User: The target is a DUF995 domain-containing protein from Paracoccaceae.

Target sequence: MKRRYLTMILVLPGHALAEKQLSPGEFEELVSGKTLYFEQNGSPYGAERYRYGRQSTWQYTDGSCVEGQWYAIEDTICFIYENSPFSPQCWIFTNRDGDYFARTVGTQEGAASELIVSREDNEPLDCPGPDLGV

Starting nanobody, numbered sequentially along the chain: QVQLQESGGGVVGPGGSLRLACAFSGRTSGILVVAWFRQTPGEERDFVAAITRAFGITSYGDFVEGRFTITRDNAKNTVNLQMNFLKPEDTADYYCAASVVESGGPRYDYWGQGTQVTVSS

Here is the predicted structure of the unmutated complex.
Amino acid sequence: MKRRYLTMILVLPGHALAEKQLSPGEFEELVSGKTLYFEQNGSPYGAERYRYGRQSTWQYTDGSCVEGQWYAIEDTICFIYENSPFSPQCWIFTNRDGDYFARTVGTQEGAASELIVSREDNEPLDCPGPDLGV
Amino acid sequence: QVQLQESGGGVVGPGGSLRLACAFSGRTSGILVVAWFRQTPGEERDFVAAITRAFGITSYGDFVEGRFTITRDNAKNTVNLQMNFLKPEDTADYYCAASVVESGGPRYDYWGQGTQVTVSS
């Protein structure tokens, strides 16, 4: 004799790891006060320095930087950058076996465009010039 | 998934004022940017103003010249366009539009039906 009360277990479609996507709180813990370095397909993609007040700085692979801010919509993390404030970039951050990944909304897990956080530190970015804050 | 409805259009004399409102309903939590456009028959749409849902960052078309102000009320799910010092050239259908999390950039996937503004002498 057994009962099945497993019907109340929310299993998200497609996988056993229903809680792989980071909540906004988990994301904030991951990034707070840190610099995260991203790779795409094993090549450097860019880096993001996270500062207090959900401020951030993005560094492109050519070394140039842009100021940004982030916020959450449900579990999605959106970034507004000063050079394109009316085109917010929204990302899904996930954890797979202790590795962190990011993909844009509307892309599939494991797609070629998916980013991996290849390393992190607490160092500021080495951005060119004193105009980083513009 | 998001519906937009404009209101506040009408007829006004030159130098007058109108306040347009854009109300959103449906899945409003995903809205990133709300913008106003205007169009006269036979012409391309002109950008009027935009505001981000987060942080309230604004931009205006050059022809606005400080006469219009876009504001948001996230609690009421509305965006407003205060239009002052109206000119005959401002006569047009005014549309609000929204980009959402799924839009993927500077793209407005949802549009209202428009509200007519007529500035007559």
């Amino acid at each position: 004799m057994k009962r099945r009360y497993l019907t109340m277990i929310l299993v998200l479609p497609g996988h056993a790891l229903a809680e792989k996507q980071l909540s906004p709180g988990e994301f904030e813990e991951l990034v707070s006060g840190k610099t995260l370095y991203f790779e795409q397909n094993g090549s450097p993609y860019g880096a993001e320095r996270y500062r207090y007040g959900r401020q951030s700085t993005w560094q492109y692979t050519d070394g140039s930087c842009v100021e940004g801010q982030w916020y959450a919509i449900e579990d999605t993390i959106c970034f507004i950058y000063e050079n394109s404030p009316f085109s917010p970039q929204c990302w899904i951050f996930t954890n797979r076996d202790g590795d962190y990944f990011a993909r844009t909304v509307g892309t599939q897990e494991g797609a070629a465009s998916e980013l991996i956080v290849s390393r992190e530190d607490n160092e500021p970015l080495d951005c060119p010039g004193p105009d980083l804050g513009v | 998934q998001v519906q937009l409805q404009e209101s506040g259009g009408g007829v006004v004399g030159p130098g007058g004022s109108l306040r347009l409102a854009c109300a959103f309903s449906g899945r409003t939590s995903g809205i990133l940017v709300v913008a106003w456009f205007r169009q006269t028959p036979g012409e391309e749409r002109d950008f009027v103003a935009a505001i981000t849902r987060a942080f309230g960052i604004t931009s205006y078309g050059d022809f606005v010249e400080g006469r219009f102000t876009i504001t948001r009320d996230n609690a009421k799910n509305t965006v407003n366009l205060q239009m002052n010092f109206l000119k005959p050239e401002d006569t047009a259908d005014y549309y609000c539009a929204a980009s959402v999390v799924e839009s993927g950039g500077p793209r407005y996937d949802y549009w209202g039906q428009g509200t007519q503004v007529t500035v007559s002498s």

Reply: All structures and binding outcomes here are computed predictions, not measurements.

User: The first candidate makes the binder replacements V33->Y, I51->L and I57->V. V33 rests against target F86 and P88, I51 grazes target F86, and I57 meets target P85. Does it bind better?

Reply: No, it is predicted to bind far worse, and the starting design remains the incumbent. The candidate has no reliable placement on the target. Tyrosine may be too bulky for the space valine fills in CDR1, but the three effects cannot be separated.

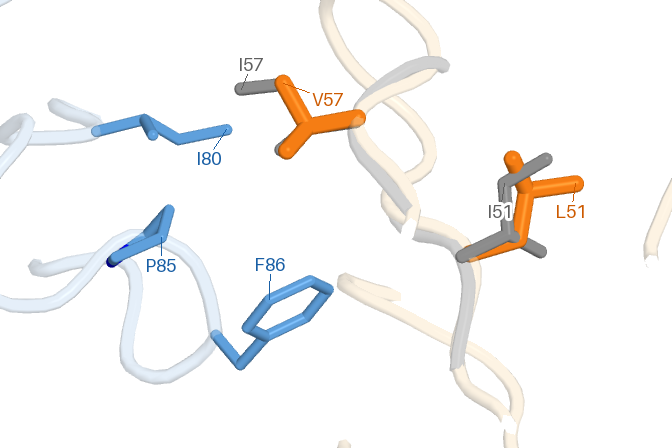
Binder I57->V and I51->L are laid onto the earlier pose near target I80, P85 and F86, with old side chains gray, new ones orange and target residues blue. Only one of the repeated predictions is pictured each time, with dashes for its possible hydrogen bonds; some don't hold up in repeat predictions, and the text doesn't count them.

User: Binder S59, in CDR2, lies against target F86. Does the S59->G variant retain less affinity than the incumbent?

Reply: No, it is predicted to hold more, and it becomes the incumbent. Glycine only brushes F86, so added contact is not the explanation. Removing a polar side chain may give the aromatic ring room to settle against neighboring binder residues.

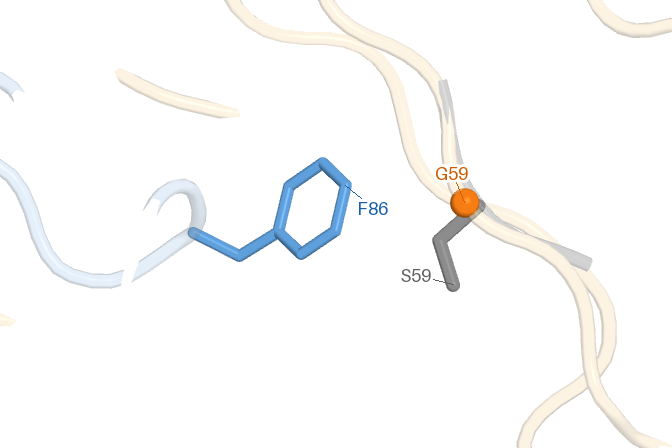
Binder S59->G is shown beside target F86.

User: Binder A50 contacts target F86, while binder F55 spans target Q69, Y71 and I80. True or false: A50->E with F55->L would favor binding.

Reply: False; the pair is predicted to disfavor binding strongly. E50 still meets F86, but L55 keeps only I80. Binder S29 gains a hydrogen bond to target E74, and binder V101 reaches target T76, without making up the loss. A charge beside F86 and the missing aromatic ring are both plausible costs.

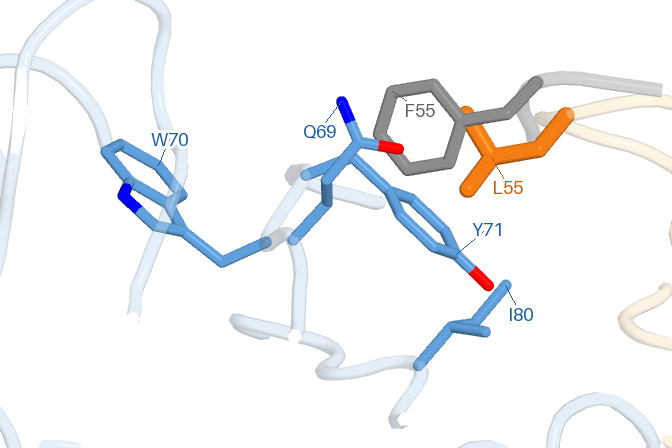
Binder F55->L is shown with target Q69, W70, Y71 and I80.

User: In CDR1, S29 skims target I73 and E74, L32 contacts target P88 and C90, and V33 contacts target F86 and P88. If a candidate with S29->E, L32->I and V33->N were built, would it beat the incumbent?

Reply: Probably not; it is expected to fall far short, with no dependable bound arrangement. Polar asparagine may suit the hydrophobic F86 and P88 poorly, and glutamate could repel E74, though neither effect is isolated.

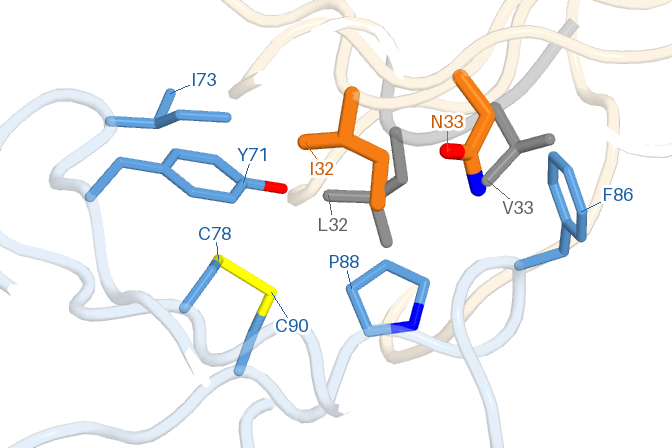
Binder L32->I and V33->N appear with target Y71, I73, C78, F86, P88 and C90.

User: Binder T52 sits against target I80 and F86. Identify the impact of T52->E on binding strength.

Reply: Predicted binding strength decreases, so the incumbent stands. E52 keeps I80 but loses F86 in this model. A charged side chain probably suits these hydrophobic neighbors less well than compact threonine.

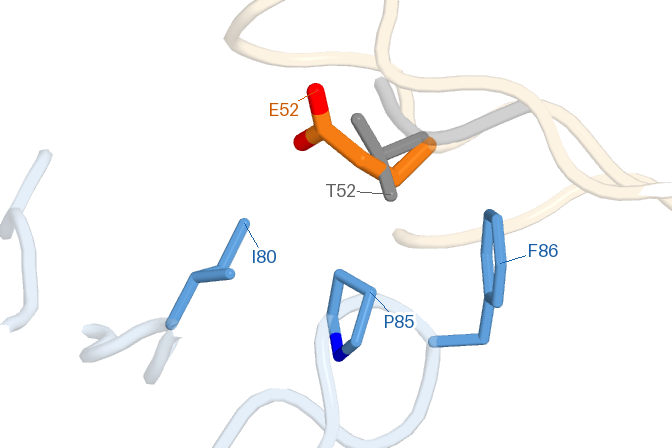
Binder T52->E is drawn with target I80, P85 and F86.

User: In CDR3, E102 lightly touches target V105, and R107 has no lasting target contact. Do E102->S and R107->E weaken or strengthen the grip?

Reply: They strengthen the predicted grip, and both join S59->G in the incumbent. S102 still only grazes V105, and E107 brushes target S87. Such faint contacts do not explain the gain. Redistributing charge along the loop may help, but neither replacement can take the credit alone.

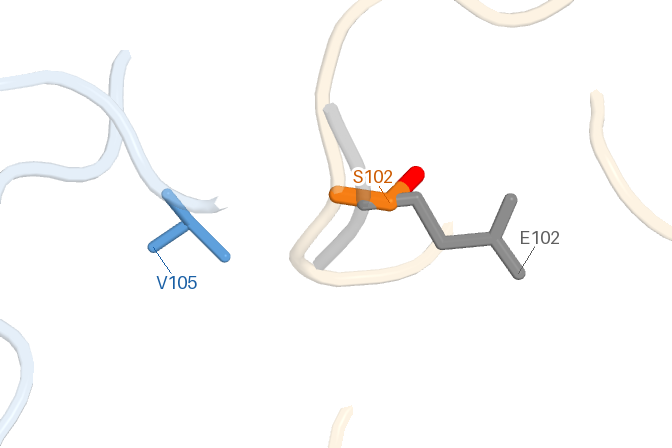
Binder E102->S is shown beside target V105.

User: Binder A50 rests on target F86, and binder S103 skims target V105 and G106. Is binding better with A50->D and S103->T?

Reply: No, predicted binding is far worse, and no trustworthy complex emerges. Both candidates with an acid at position 50 fare badly, which suggests that F86 needs a small nonpolar neighbor there, although each carries a second replacement.

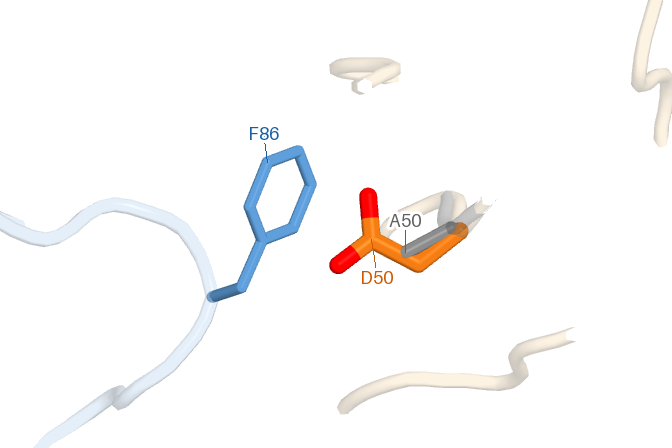
Binder A50->D is laid onto the earlier pose beside target F86.

User: Binder G59 makes only slight contact with target F86. Does the G59->N variant retain less affinity than the incumbent?

Reply: Yes, it is predicted to retain far less, and its position on the target is uncertain. Asparagine restores a polar side chain, larger than the original serine, and probably crowds F86.

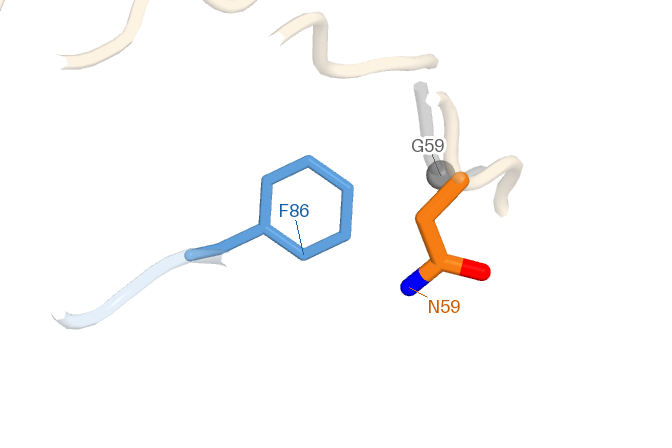
Binder G59->N appears next to target F86.

User: Binder T52 contacts target I80 and F86, and binder I57 now lies across target P85 and F86. True or false: T52->E with I57->T would favor binding.

Reply: False; the pair is predicted to disfavor it. E52 keeps both contacts, T57 loses P85, and binder R53 picks up target I73. Since T52->E is unfavorable alone, it may account for part of the decline, and the smaller, more polar threonine at 57 may add to it.

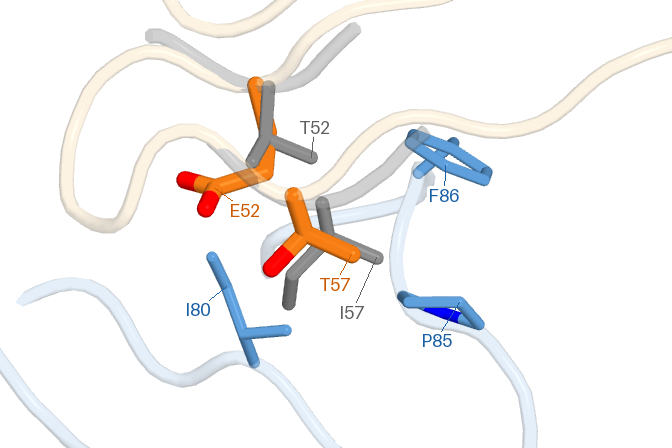
Binder T52->E and I57->T are shown with target I80, P85 and F86.

User: Binder F55 covers target Q69, Y71 and I80, binder I57 meets target P85 and F86, and binder S103 grazes target V105 and G106. Would a candidate built with F55->Y, I57->V and S103->F beat the incumbent?

Reply: Probably not; it is expected to fall far short. No convincing binding mode appears, so contacts cannot identify the cause. An added hydroxyl at 55, a shorter side chain at 57 and extra bulk at 103 could each contribute.

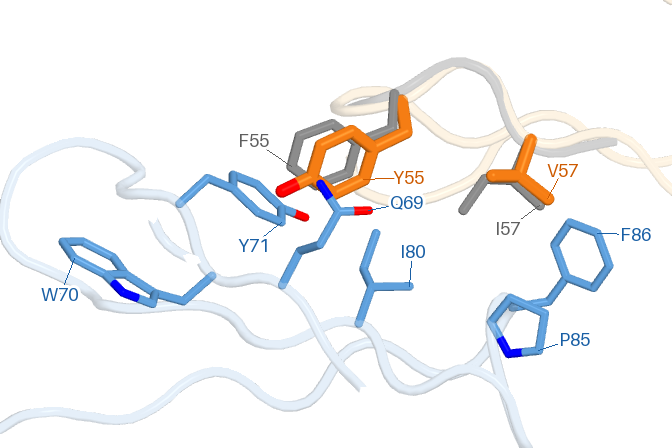
Binder F55->Y and I57->V are laid onto the earlier pose near target Q69, Y71, I80, P85 and F86.

User: Back at binder G59, which just brushes target F86, what is the impact of G59->W on binding strength?

Reply: Computed binding strength drops sharply, and the binder has no reliable placement. An aromatic partner for F86 might seem attractive, but there is probably no room. With glycine ahead of serine, and asparagine and tryptophan far behind glycine, size appears to govern this position.

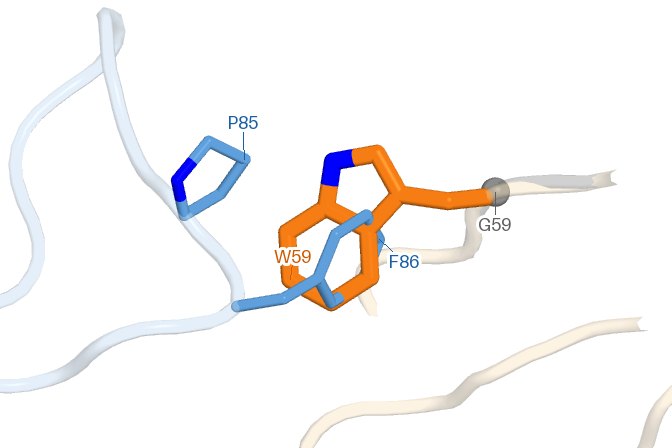
Binder G59->W is laid onto the earlier pose beside target P85 and F86.

User: Binder A54 rests against target Y71. Does A54->M weaken or strengthen the grip?

Reply: It weakens the modelled grip. M54 still meets Y71, while binder S103 gains a backbone-to-backbone hydrogen bond with target V105 and contact with target G106. These contacts do not explain the loss. Methionine may pay a cost for its flexibility without reaching any new partner.

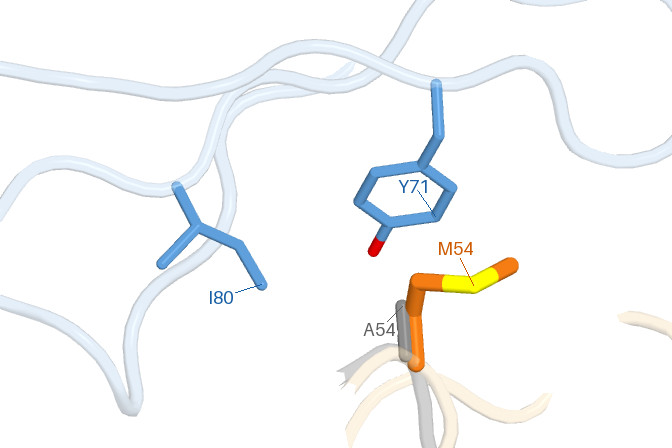
Binder A54->M is drawn with target Y71 and I80.

User: Binder L32 contacts target P88 and C90, and binder T52 contacts target I80 and F86. Does the binder do better with L32->M and T52->A?

Reply: No, it is predicted to bind worse. M32 keeps P88 but trades C90 for target Y71, C78 and I80, while A52 keeps F86 and trades I80 for target P85. Binder R53 gains Y71, and binder A54 gains target Q69 and I80. However, binder F55 loses Y71, and binder V101 loses target V105. The interface seems to shift, making new contacts at the expense of better-fitting ones.

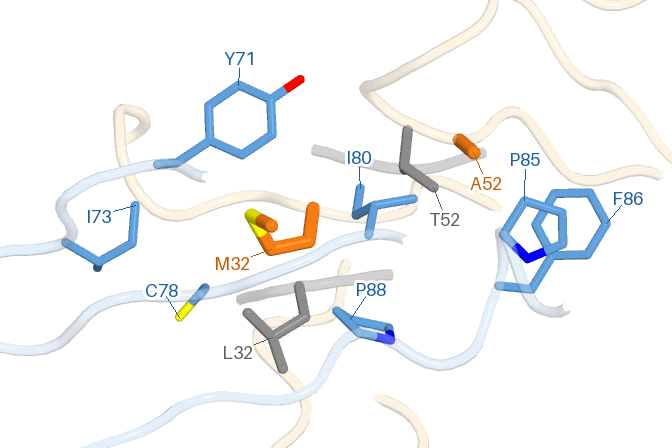
Binder L32->M and T52->A appear with target Y71, C78, I80, P85, F86 and P88.

User: The ring of binder F55 lies against target Q69, Y71 and I80. Does the F55->M variant retain less affinity than the incumbent?

Reply: Yes, its predicted affinity is far lower, with no dependable bound structure. This replacement isolates position 55. Methionine is also hydrophobic, so the flat, rigid shape of phenylalanine probably matters on these target strands. The earlier loss with tyrosine, though mixed with other replacements, cautions against assuming that any ring will do.

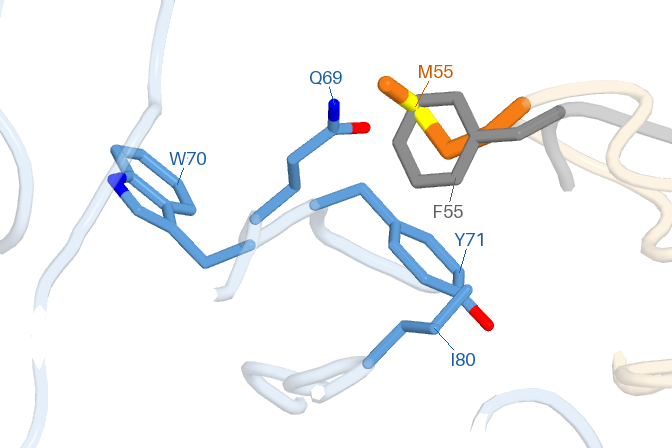
Binder F55->M is shown with target Q69, W70, Y71 and I80.

User: Binder L32 reaches target P88 and C90, and binder S103 skims target V105 and G106. True or false: L32->I with S103->A would favor binding.

Reply: False; predicted binding declines. I32 keeps P88 but loses C90, A103 only grazes V105, and binder V101 gains target T76. Isoleucine branches closer to the backbone than leucine, which may spoil the fit against C90, though S103->A could share the blame.

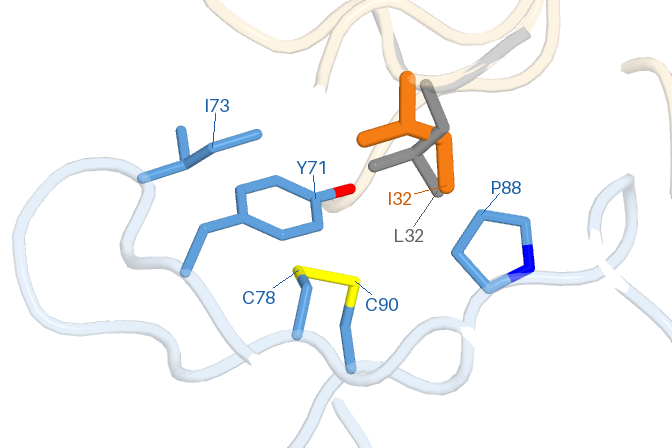
Binder L32->I is drawn with target Y71, I73, C78, P88 and C90.

User: Binder I57 lies on target P85 and F86, binder T58 brushes F86, and binder S103 lightly touches target V105 and G106. If built, would a candidate with I57->K, T58->A and S103->Y beat the incumbent?

Reply: Probably not; it is expected to fall short. K57 forms a hydrogen bond to target Q69 and meets target I80, A58 still brushes F86, and Y103 spreads over target T104, V105, G106 and T107. The additions may fail to repay the hydrophobic cover that position 57 gave P85 and F86.

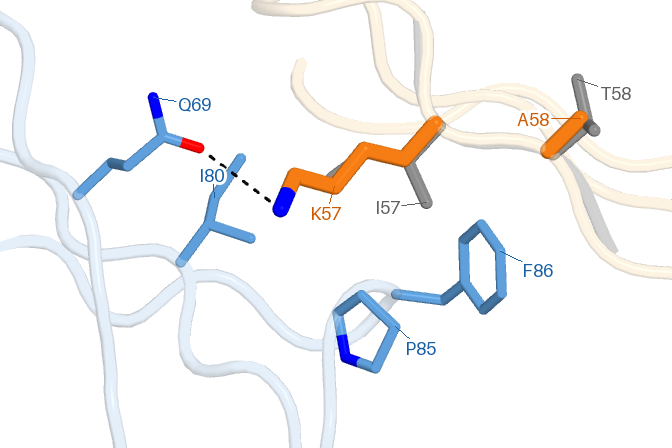
Binder I57->K and T58->A appear with target Q69, I80, P85 and F86.

User: Binder G30 grazes target I73, binder T52 contacts target I80 and F86, and binder R53 has no persistent target partner. Identify the impact of G30->H, T52->E and R53->M on binding strength.

Reply: Predicted binding strength increases, and all three enter the incumbent. H30 lies against target I73 and E74 and forms a hydrogen bond to E74, which also gains a salt bridge from binder R27. E52 keeps I80 and F86, while M53 makes no lasting contact. The new CDR1 interactions are a plausible source of the gain, but no candidate isolates G30->H. T52->E is unfavorable alone, so its companions may outweigh its cost or change its surroundings.

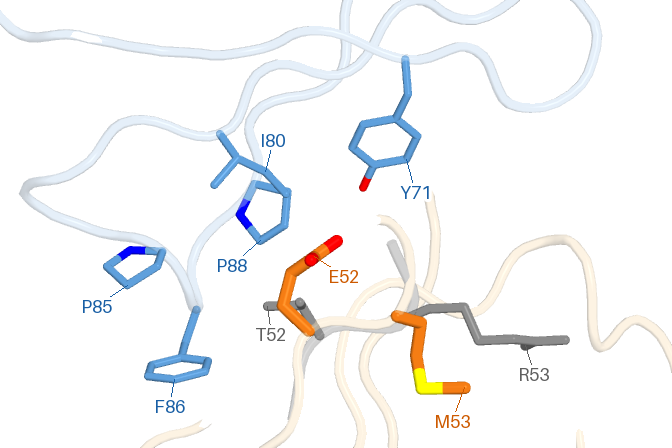
Binder T52->E and R53->M are shown with target Y71, I80, P85, F86 and P88.

User: Which design is best overall, and what does this target want from a binder?

Reply: The best carries G30->H, T52->E, R53->M, S59->G, E102->S and R107->E. It is predicted to bind far better than the starting design, with a confidently modelled interface.

Final sequence: QVQLQESGGGVVGPGGSLRLACAFSGRTSHILVVAWFRQTPGEERDFVAAIEMAFGITGYGDFVEGRFTITRDNAKNTVNLQMNFLKPEDTADYYCAASVVSSGGPEYDYWGQGTQVTVSS

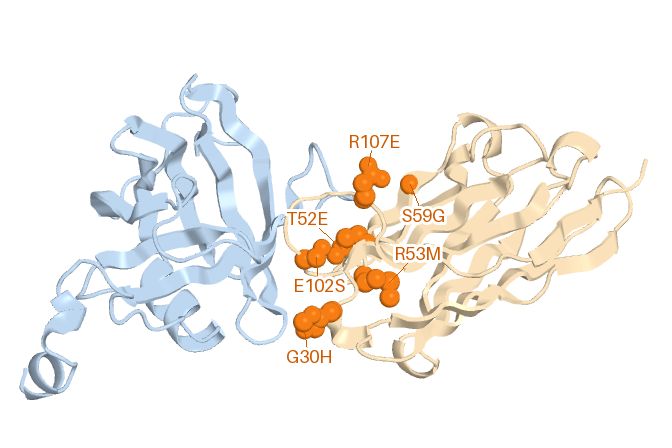
The whole final complex shows the target in pale blue and the binder in pale orange, with side chains that differ from the start as orange spheres.

The predictions favor a close, mostly hydrophobic fit around the target loop bearing P85, F86 and P88. Binder V33, A50 and I57 supply small or branched nonpolar side chains there, and position 59 does best as glycine. On the target strands, they favor phenylalanine at binder 55 across Q69, Y71 and I80, alanine at 54 beside Y71, and leucine at 32 reaching C90. Binder V101, never replaced, covers target I73, T76, C90 and V105.

Target E74 offers a polar anchor, met by a hydrogen-bonding side chain at binder 30 and a positive one at 27. Binder E52, M53, S102 and E107 are supported only in combination.

The predictions argue against bulk at binder 59 or 54 and against giving up F55. Less directly, they disfavor acids at 50, bulky or polar residues at 33, and shorter or charged ones at 57. Extra contacts alone do not ensure better predicted binding, especially when they displace the existing hydrophobic fit.